The starting design was a 69-residue minibinder, three helices preceded by a short strand, directed at a BTB domain-containing protein from aphids (Aphidinae).

Target sequence: MDENDLQHLPCEGGQKKKFKRCKSKKIKNSSHTAEVIGVLQSLLIDKAFCDVKLETDDGTVIHGHKLILMSASPYFRIMFNSFEETDKDHVVIKGISSTILKLLINYIYSGEIILNEENVKDVLAAADLMKLFYIRIAYEKFLQT

Starting binder: SPKVYDANDVYNLAFAQFQKFIEEAKESGSFNIEDVEEDMKKYLREKYYLTEKEAELMVEDLMEILKSQ

This is the structural model for those sequences.
């Protein structure tokens, strides 16, 4: 395509290569992502606008937002796309403890997770299952230090 | 009543679809596992909105399961 980005409205400003043109200006808010995530974390804490309940074997219920869970994890994308039209917003998940599921849900919203000797094996297994790949990469890098 | 979901049921659904693609390719008489892998990656991207990288990693796991049989 040509270098003619904008049409020809007489425009002022810097002249590049003698073709006086109005140039579009990219404006970027470098804190935008952090601001949006911060609001989403507050919504999770307050359980505001939550549209799904994830229940574990011990009966603990963890609230969440389907769109946010799906955006971070193909596990949830497949899960929530597999529901019939009459399926509820309440899912019982067998095979993951409430402690581990809470850690991973919080990670999805915050990007942060605390690993220790008590939880690391179970966190890594569940994170691999949910295809949250950064957790294993970061843990293996930590072991090299 | 809530939907009950084993933690591995997502994986089992993906593997069942992968096996279906394999069977269809063998029945067509032109079986090539690499073509089936590409079909499965496309399926995952289109049906479940997986990224190219996510689909690649999922199919790698499905191939490991297949080899273990």
């Amino acid at each position: 395509m040509d270098e003619n980005d904008l049409q020809h409205l007489p425009c002022e400003g810097g002249q590049k290569k003698k073709f006086k043109r109005c140039k579009s200006k990219k404006i970027k808010n470098s804190s935008h992502t952090a601001e949006v995530i911060g609001v989403l974390q507050s919504l999770l804490i307050d359980k505001a606008f939550c549209d799904v309940k994830l229940e574990t074997d011990d009966g603990t219920v963890i609230h969440g937002h389907k769109l946010i869970l799906m955006s971070a994890s193909p596990y949830f994308r497949i899960m929530f796309n597999s529901f019939e039209e009459t399926d509820k917003d309440h899912v019982v998940i067998k095979g993951i403890s409430s402690t581990i599921l809470k850690l991973l849900i919080n990670y999805i919203y915050s990007g942060e997770i605390i690993l220790n000797e008590e939880n690391v094996k179970d966190v890594l297994a569940a994170a691999d299952l949910m295809k949250l790949f950064y957790i294993r990469i970061a843990y293996e890098k930590f072991l090299q230090t | 009543s809530p939907k009950v979901y084993d933690a591995n049921d997502v994986y089992n659904l993906a593997f069942a679809q992968f096996q279906k693609f394999i069977e269809e390719a063998k029945e067509s008489g032109s079986f090539n596992i690499e073509d089936v892998e590409e079909d499965m990656k496309k399926y995952l991207r289109e049906k479940y909105y997986l990224t190219e990288k996510e689909a690649e990693l999922m199919v790698e796991d499905l191939m490991e399961i297949l080899k273990s049989q």

The binder's strand, Lys3 to Tyr5, paired through its backbone with the target strand running from His90 to Lys94. Its helices and their connecting loops covered the neighboring target surface around Pro74, Tyr75 and Ile78, flanked by salt bridges to the target's Arg77 and Lys131. All structures here were computed, as was every verdict on binding; nothing was measured. Each variant was built on the best design so far, the reference, and compared with it.

## Variant 1: K3M and E54N

The binder's Lys3 made backbone hydrogen bonds to the target's His90 and Val92, while Glu54, in the third helix, lay against target Pro74 and formed the salt bridge with Arg77. Together, K3M and E54N were a large predicted regression from the reference. The variant could not be placed reliably on the target, so there were no new contacts to interpret. Losing either charge might have mattered.

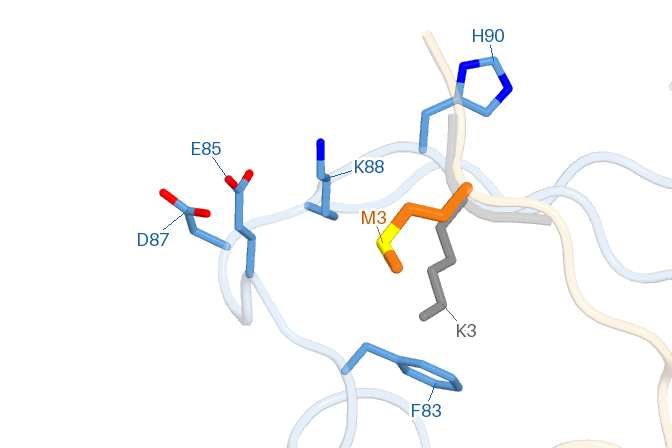
K3M near target Phe83, Asp87 and His90, with the old side chain gray, the new one orange and target residues blue. The close-ups each come from a single predicted structure, whose polar contacts are dashed; a bond that most other predictions lack is treated as absent in the text.

## Variant 2: Y48L and L50A

Binder Tyr48, in the second helix, rested on the target's Ile78 and Asn81, and Leu50, in the following loop, on Pro74 and Ile78. The two edits appeared inconsequential for predicted binding. Leu48 kept the Ile78 contact and made a backbone hydrogen bond to target Arg77, which Ala50 only grazed. Elsewhere the binder gained hydrogen bonds to target Tyr75, Met79 and Lys88, perhaps offsetting the reduced packing. The starting design remained the reference.

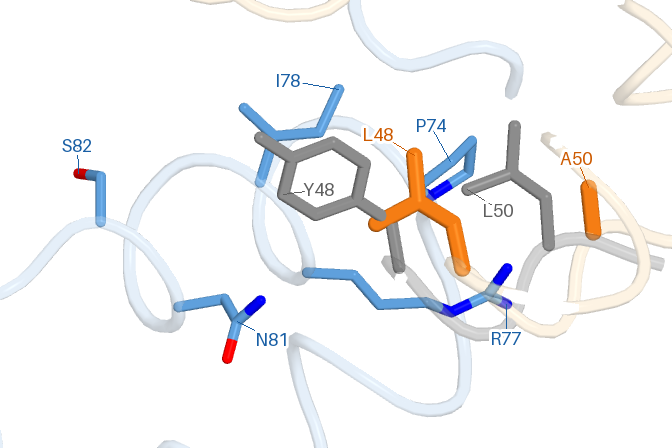
Y48L and L50A beside target Pro74, Arg77, Ile78 and Asn81.

## Variant 3: Y49F and E54G

The binder's Tyr49 hydrogen-bonded to target Arg77 through its backbone, and Glu54 held the same arginine by charge. Given Y49F and E54G, the model expected greatly diminished binding. Phe49 preserved the backbone bond, but Gly54 lost the salt bridge and hardly reached target Pro74. Glycine also tends to destabilize helices. Two severe losses now shared the removal of Glu54, which made it a likely cause, although each included a second edit.

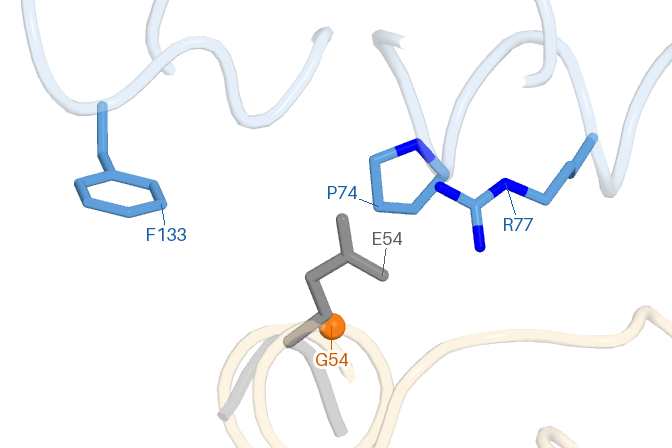
E54G with target Pro74, Arg77 and Phe133.

## Variant 4: D61L

Asp61, in the binder's third helix, formed the salt bridge with target Lys131. D61L was modeled as impairing binding. The leucine only brushed the lysine, and binder Ala7 lost its hydrogen bonds to target Tyr75 and Lys94. The simplest inference was that a hydrocarbon side chain could not replace the charge pairing.

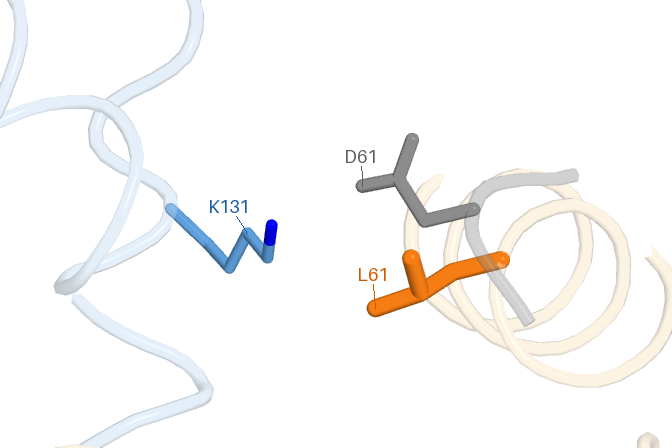
D61L opposite target Lys131.

## Variant 5: A7T and Y48F

Binder Ala7, in the loop after the strand, sat against the target's Gly95 and Ile96, with backbone bonds to Tyr75 and Lys94. Tyr48 covered target Ile78 and Asn81. Combining A7T with Y48F was predicted to be unfavorable for binding. Phe48 retained the tyrosine's contacts, whereas Thr7 reached target Leu129 but lost both backbone bonds. A branched side chain may have crowded this loop, though the edit was not tested alone.

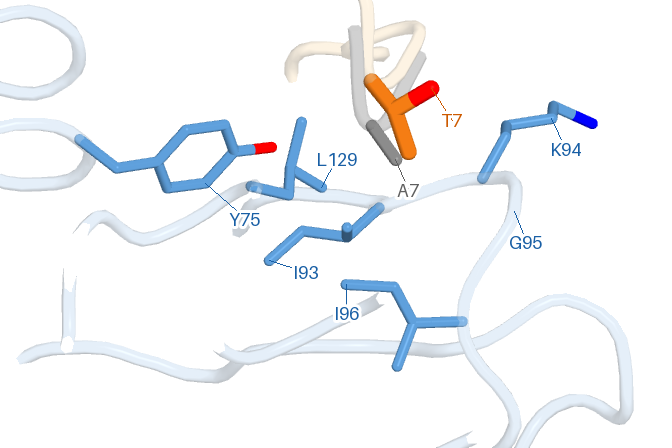
A7T among target Tyr75, Lys94, Gly95, Ile96 and Leu129.

## Variant 6: S1G

Ser1, at the binder's amino terminus, had no lasting contact with the target. Once S1G was made, the computed interaction stayed as in the reference. Glycine found no partner either, as expected for a position outside the interface, and the edit was not kept.

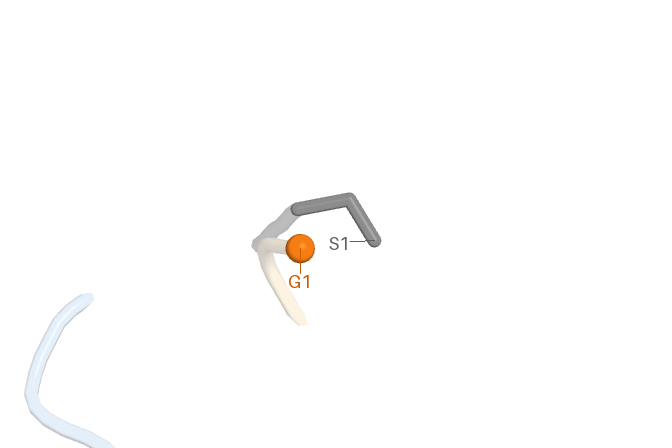
S1G, with no target residue close enough to be drawn.

## Variant 7: V4I

Val4, in the middle of the binder's strand, leaned on the target's Val92 and Lys94. V4I brought no predicted change from the reference and was set aside. Ile4 touched Lys94 but no longer Val92. Both side chains are beta-branched and suit a strand, which probably made the exchange tolerable.

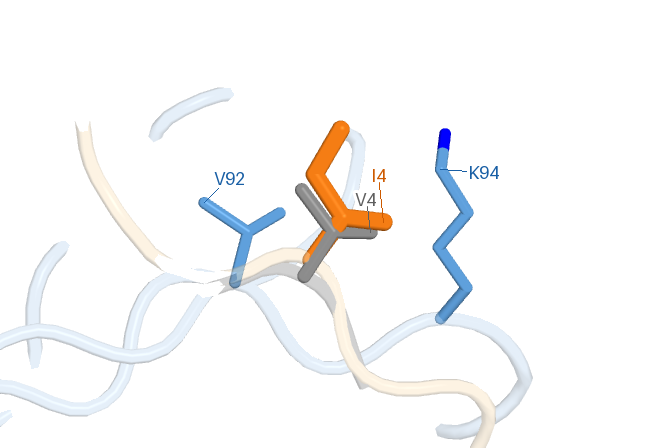
V4I against target Val92 and Lys94.

## Variant 8: P2M

The binder's Pro2 lay over target His90 and Val92, just ahead of the paired strand. P2M appeared detrimental to binding in the model. Methionine touched the same residues, but binder Lys3 lost its backbone bond to His90. The proline ring may have held the chain in a shape ready for pairing.

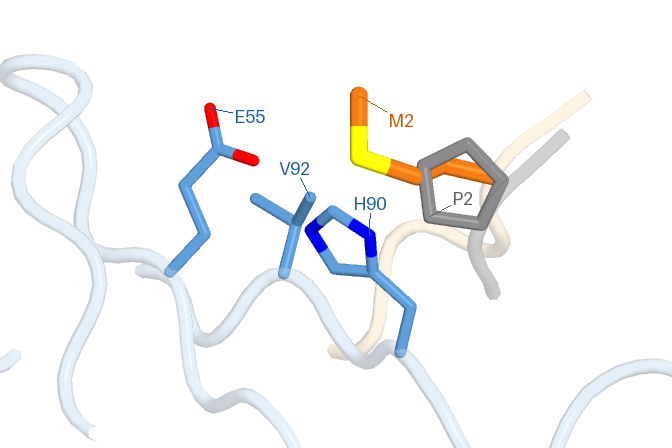
P2M beside target His90 and Val92.

## Variant 9: Y5M and V10W

Binder Tyr5 made backbone bonds to the target's Val92 and Lys94, and Val10, in the first helix, nestled against target Tyr75, Ile78 and Met79. With Y5M and V10W, binding was expected to diminish. Met5 kept the strand pairing and touched target Met79. Trp10 left Met79 and extended to target Leu129 and Lys131, hydrogen-bonding to the former's backbone, while binder Ala7 lost its bond to Tyr75. The indole may have been too bulky, but the two edits could not be separated.

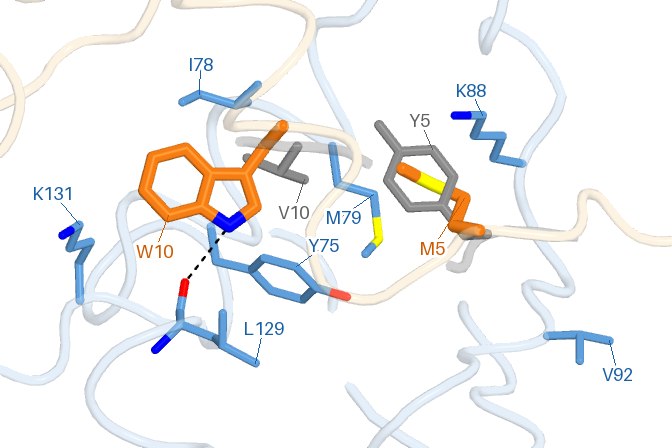
Y5M and V10W with target Tyr75, Ile78, Met79, Val92, Leu129 and Lys131.

## Variant 10: L13I and Y48F

Leu13, in the binder's first helix, scarcely reached target Ser82, while Tyr48 lay on target Ile78 and Asn81. The modeled pair, L13I and Y48F, left binding essentially unaffected, and the reference stood. Ile13 made only glancing contact with Ile78 and Ser82, and Phe48 packed as tyrosine had. The hydroxyl thus seemed dispensable, pointing to A7T as the likelier problem in variant 5.

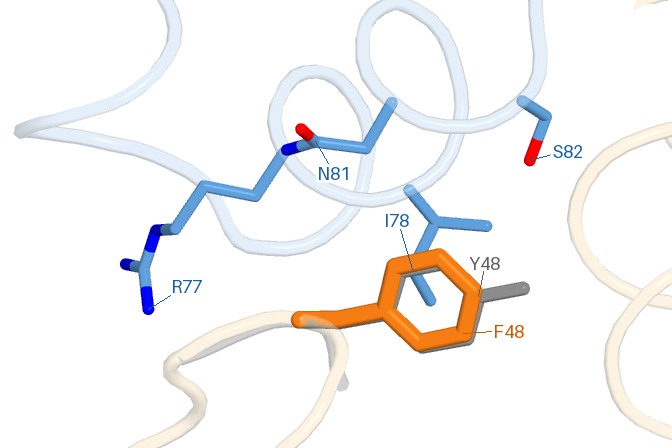
Y48F near target Arg77, Ile78, Asn81 and Ser82.

## Variant 11: D61Y

This edit put an aromatic ring in place of binder Asp61, the partner of target Lys131. D61Y was computed to be unfavorable for binding. Tyrosine lay against the lysine without a salt bridge, and binder Ala7 again lost its bond to target Tyr75. Taken with D61L, this suggested that charge mattered more here than contact area.

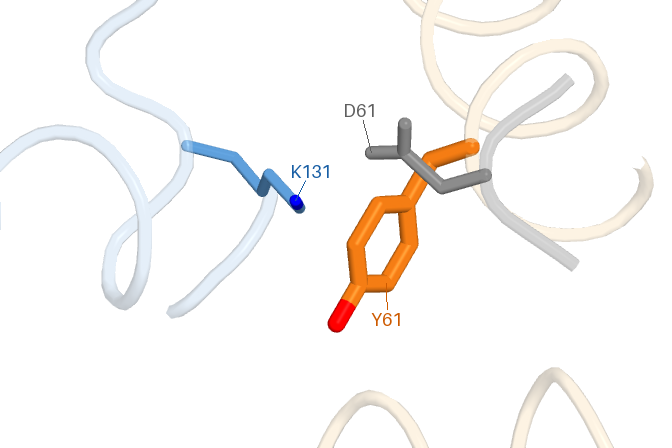
D61Y next to target Lys131.

## Variant 12: Y5E and L13R

The binder's Tyr5 paired with target Val92 and Lys94 through its backbone, and Leu13 was only just within reach of target Ser82. Once Y5E and L13R were made, the predicted interaction strengthened, and this variant became the reference. Glu5 maintained the pairing and touched target Val91. Arg13 both packed against Ser82 and hydrogen-bonded to it, as neither leucine nor isoleucine could. A long polar side chain seemed better suited to that spot, though either edit might have contributed.

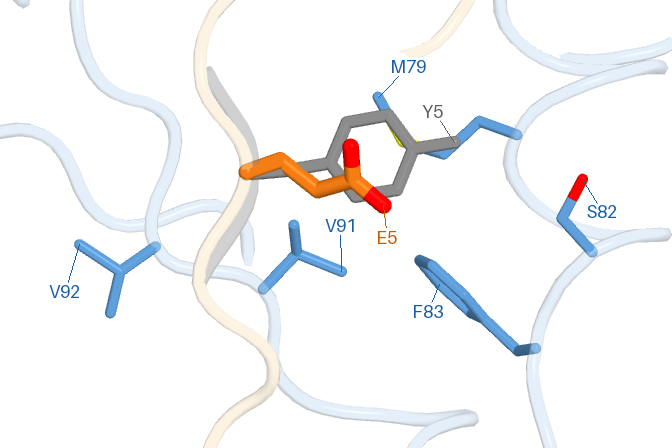
Y5E with target Met79, Phe83, Val91 and Val92.

## Variant 13: R13L

R13L replaced the binder arginine bonded to target Ser82 with the original leucine, leaving Glu5 in place. The result was a predicted regression from the reference. Leu13 merely skimmed target Ile78 and Ser82, and binder Pro2 and Lys3 also lost contacts, including the backbone bond to target His90. This reversal isolated a contribution from Arg13, plausibly through its hydrogen bond, and the arginine stayed. Whether Glu5 helped remained open.

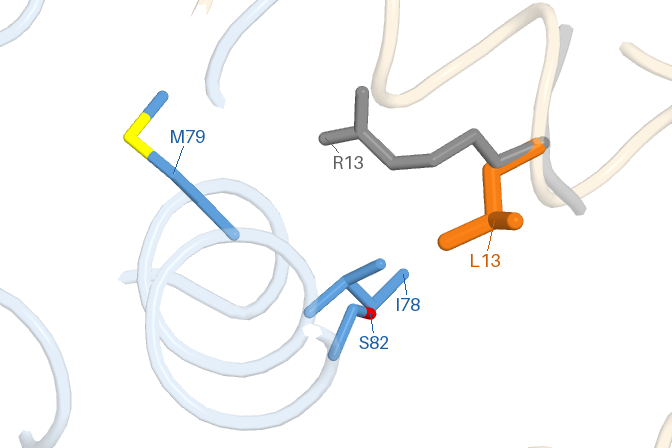
R13L near target Ile78, Met79 and Ser82.

## Variant 14: K3R

In the reference, binder Lys3 lay against target Phe83 as well as pairing with His90 and Val92. K3R appeared beneficial to predicted binding and was carried forward with Glu5 and Arg13. Arginine kept those contacts and added packing and a salt bridge with target Asp87. Its longer reach and broad guanidinium group probably let it engage a carboxylate that lysine had missed.

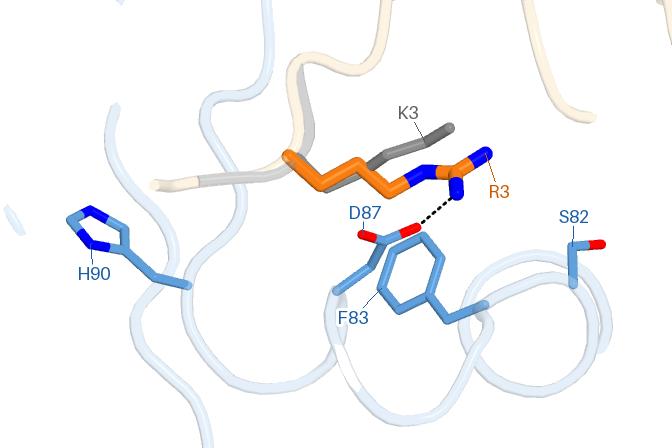
K3R with target Phe83, Asp87 and His90.

## Variant 15: P2I

Binder Pro2 still covered the target's His90 and Val92. Given P2I, the model expected weaker binding. Isoleucine held on to His90 but lost Val92. Since methionine had also fared worse, proline's compact, constrained ring seemed to supply something that hydrophobicity alone did not.

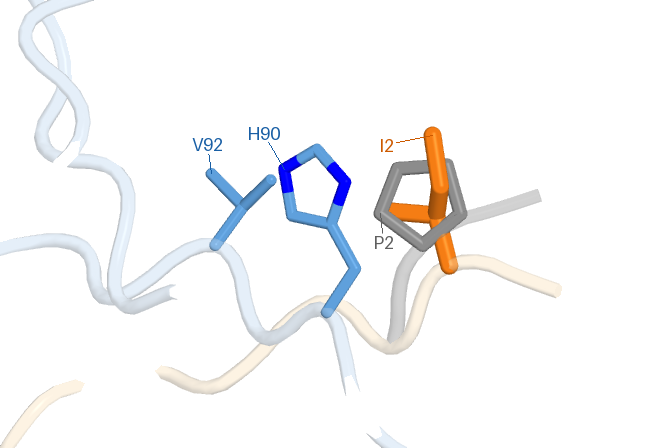
P2I over target His90 and Val92.

## Variant 16: V10P

The binder's Val10 occupied the hydrophobic patch formed by target Tyr75, Ile78 and Met79. In the model, V10P impaired binding. Proline touched the same residues, but the binder shifted: Pro2 came away from target His90 and Val92, and Arg3 from Phe83. Proline restricts the backbone and lacks an amide hydrogen, so it may have distorted the first helix and displaced the adjoining strand.

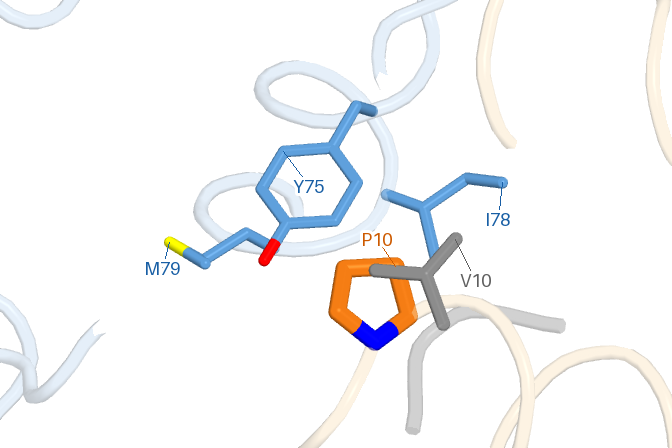
V10P against target Tyr75, Ile78 and Met79.

## Variant 17: E37M and L50F

Glu37, in the binder's second helix, had no regular target partner, while Leu50 rested on target Pro74 and Ile78. E37M with L50F was unfavorable for predicted binding. Met37 stayed clear of the target and Phe50 kept the leucine's partners. Despite some new contacts elsewhere, binder Ala7 lost its bond to target Tyr75, and Tyr11 let go of target Leu129. The larger ring may have nudged the binder, although an effect of Met37 on the fold could not be excluded.

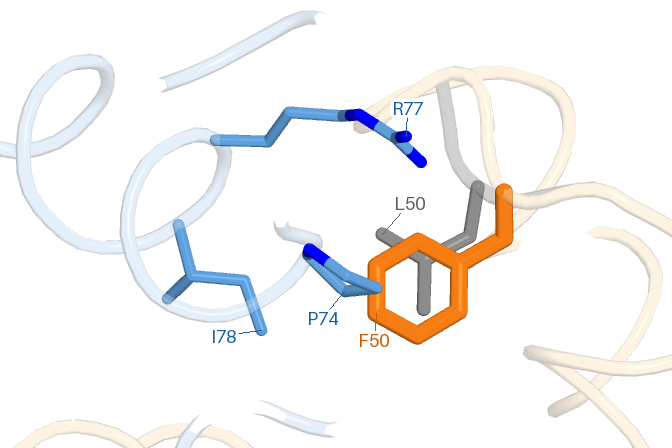
L50F beside target Pro74, Arg77 and Ile78.

## Variant 18: K47R

Lys47, late in the binder's second helix, made no persistent target contact. With K47R, the modeled interaction was undermined. Arg47 gained hydrogen bonds to target Asn81, but binder Arg13 lost its bond to Ser82, and Arg3 and Glu5 parted from target Phe83 and Met79, respectively. The new bonds apparently came at the expense of more useful contacts nearby.

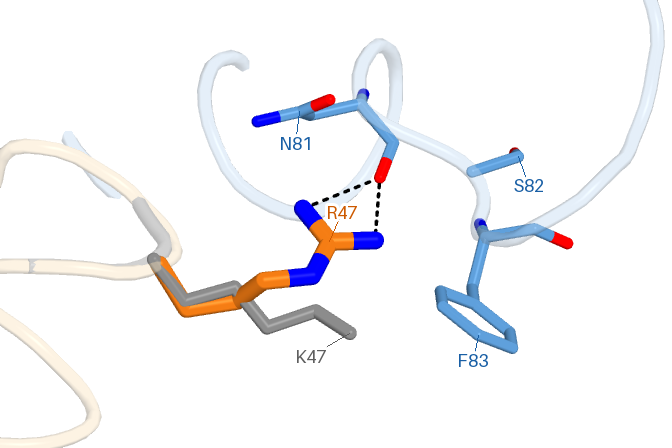
K47R near target Asn81, Ser82 and Phe83.

## The resulting design

The best design was variant 14, carrying K3R, Y5E and L13R. It was predicted to bind better than the starting design, with a confidently modeled interface.

Final binder: SPRVEDANDVYNRAFAQFQKFIEEAKESGSFNIEDVEEDMKKYLREKYYLTEKEAELMVEDLMEILKSQ

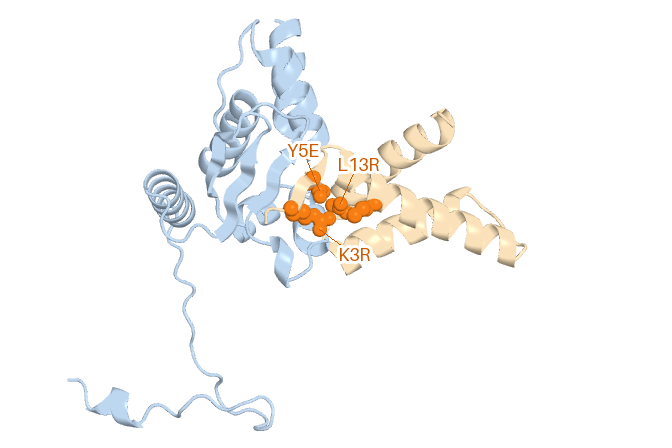
The whole final complex, with the target pale blue, the binder pale orange and the side chains that differ from the start as orange spheres.

The predictions favored a binder that paired its backbone with the target's His90, Val92 and Lys94, with proline at position 2 leading into the strand and valine or isoleucine at 4. Compact side chains, Ala7 and Val10, appeared to suit the target surface around Tyr75, Met79 and Ile96. Binder positions 48 and 50 supplied hydrophobic cover for target Ile78 and Pro74, with some latitude for smaller residues.

Around this core, the predictions favored well-placed charges: arginine at binder position 3 for target Asp87, arginine at 13 for Ser82, aspartate at 61 for Lys131 and, less certainly, glutamate at 54 for Arg77. They argued against neutralizing those acids, replacing Pro2 with methionine or isoleucine, or putting proline at 10 or arginine at 47. Extra bulk at 7, 10 or 50 was also suspect, though seen only in paired edits. Overall, they favored new contacts that left the strand pairing and the existing polar anchors intact.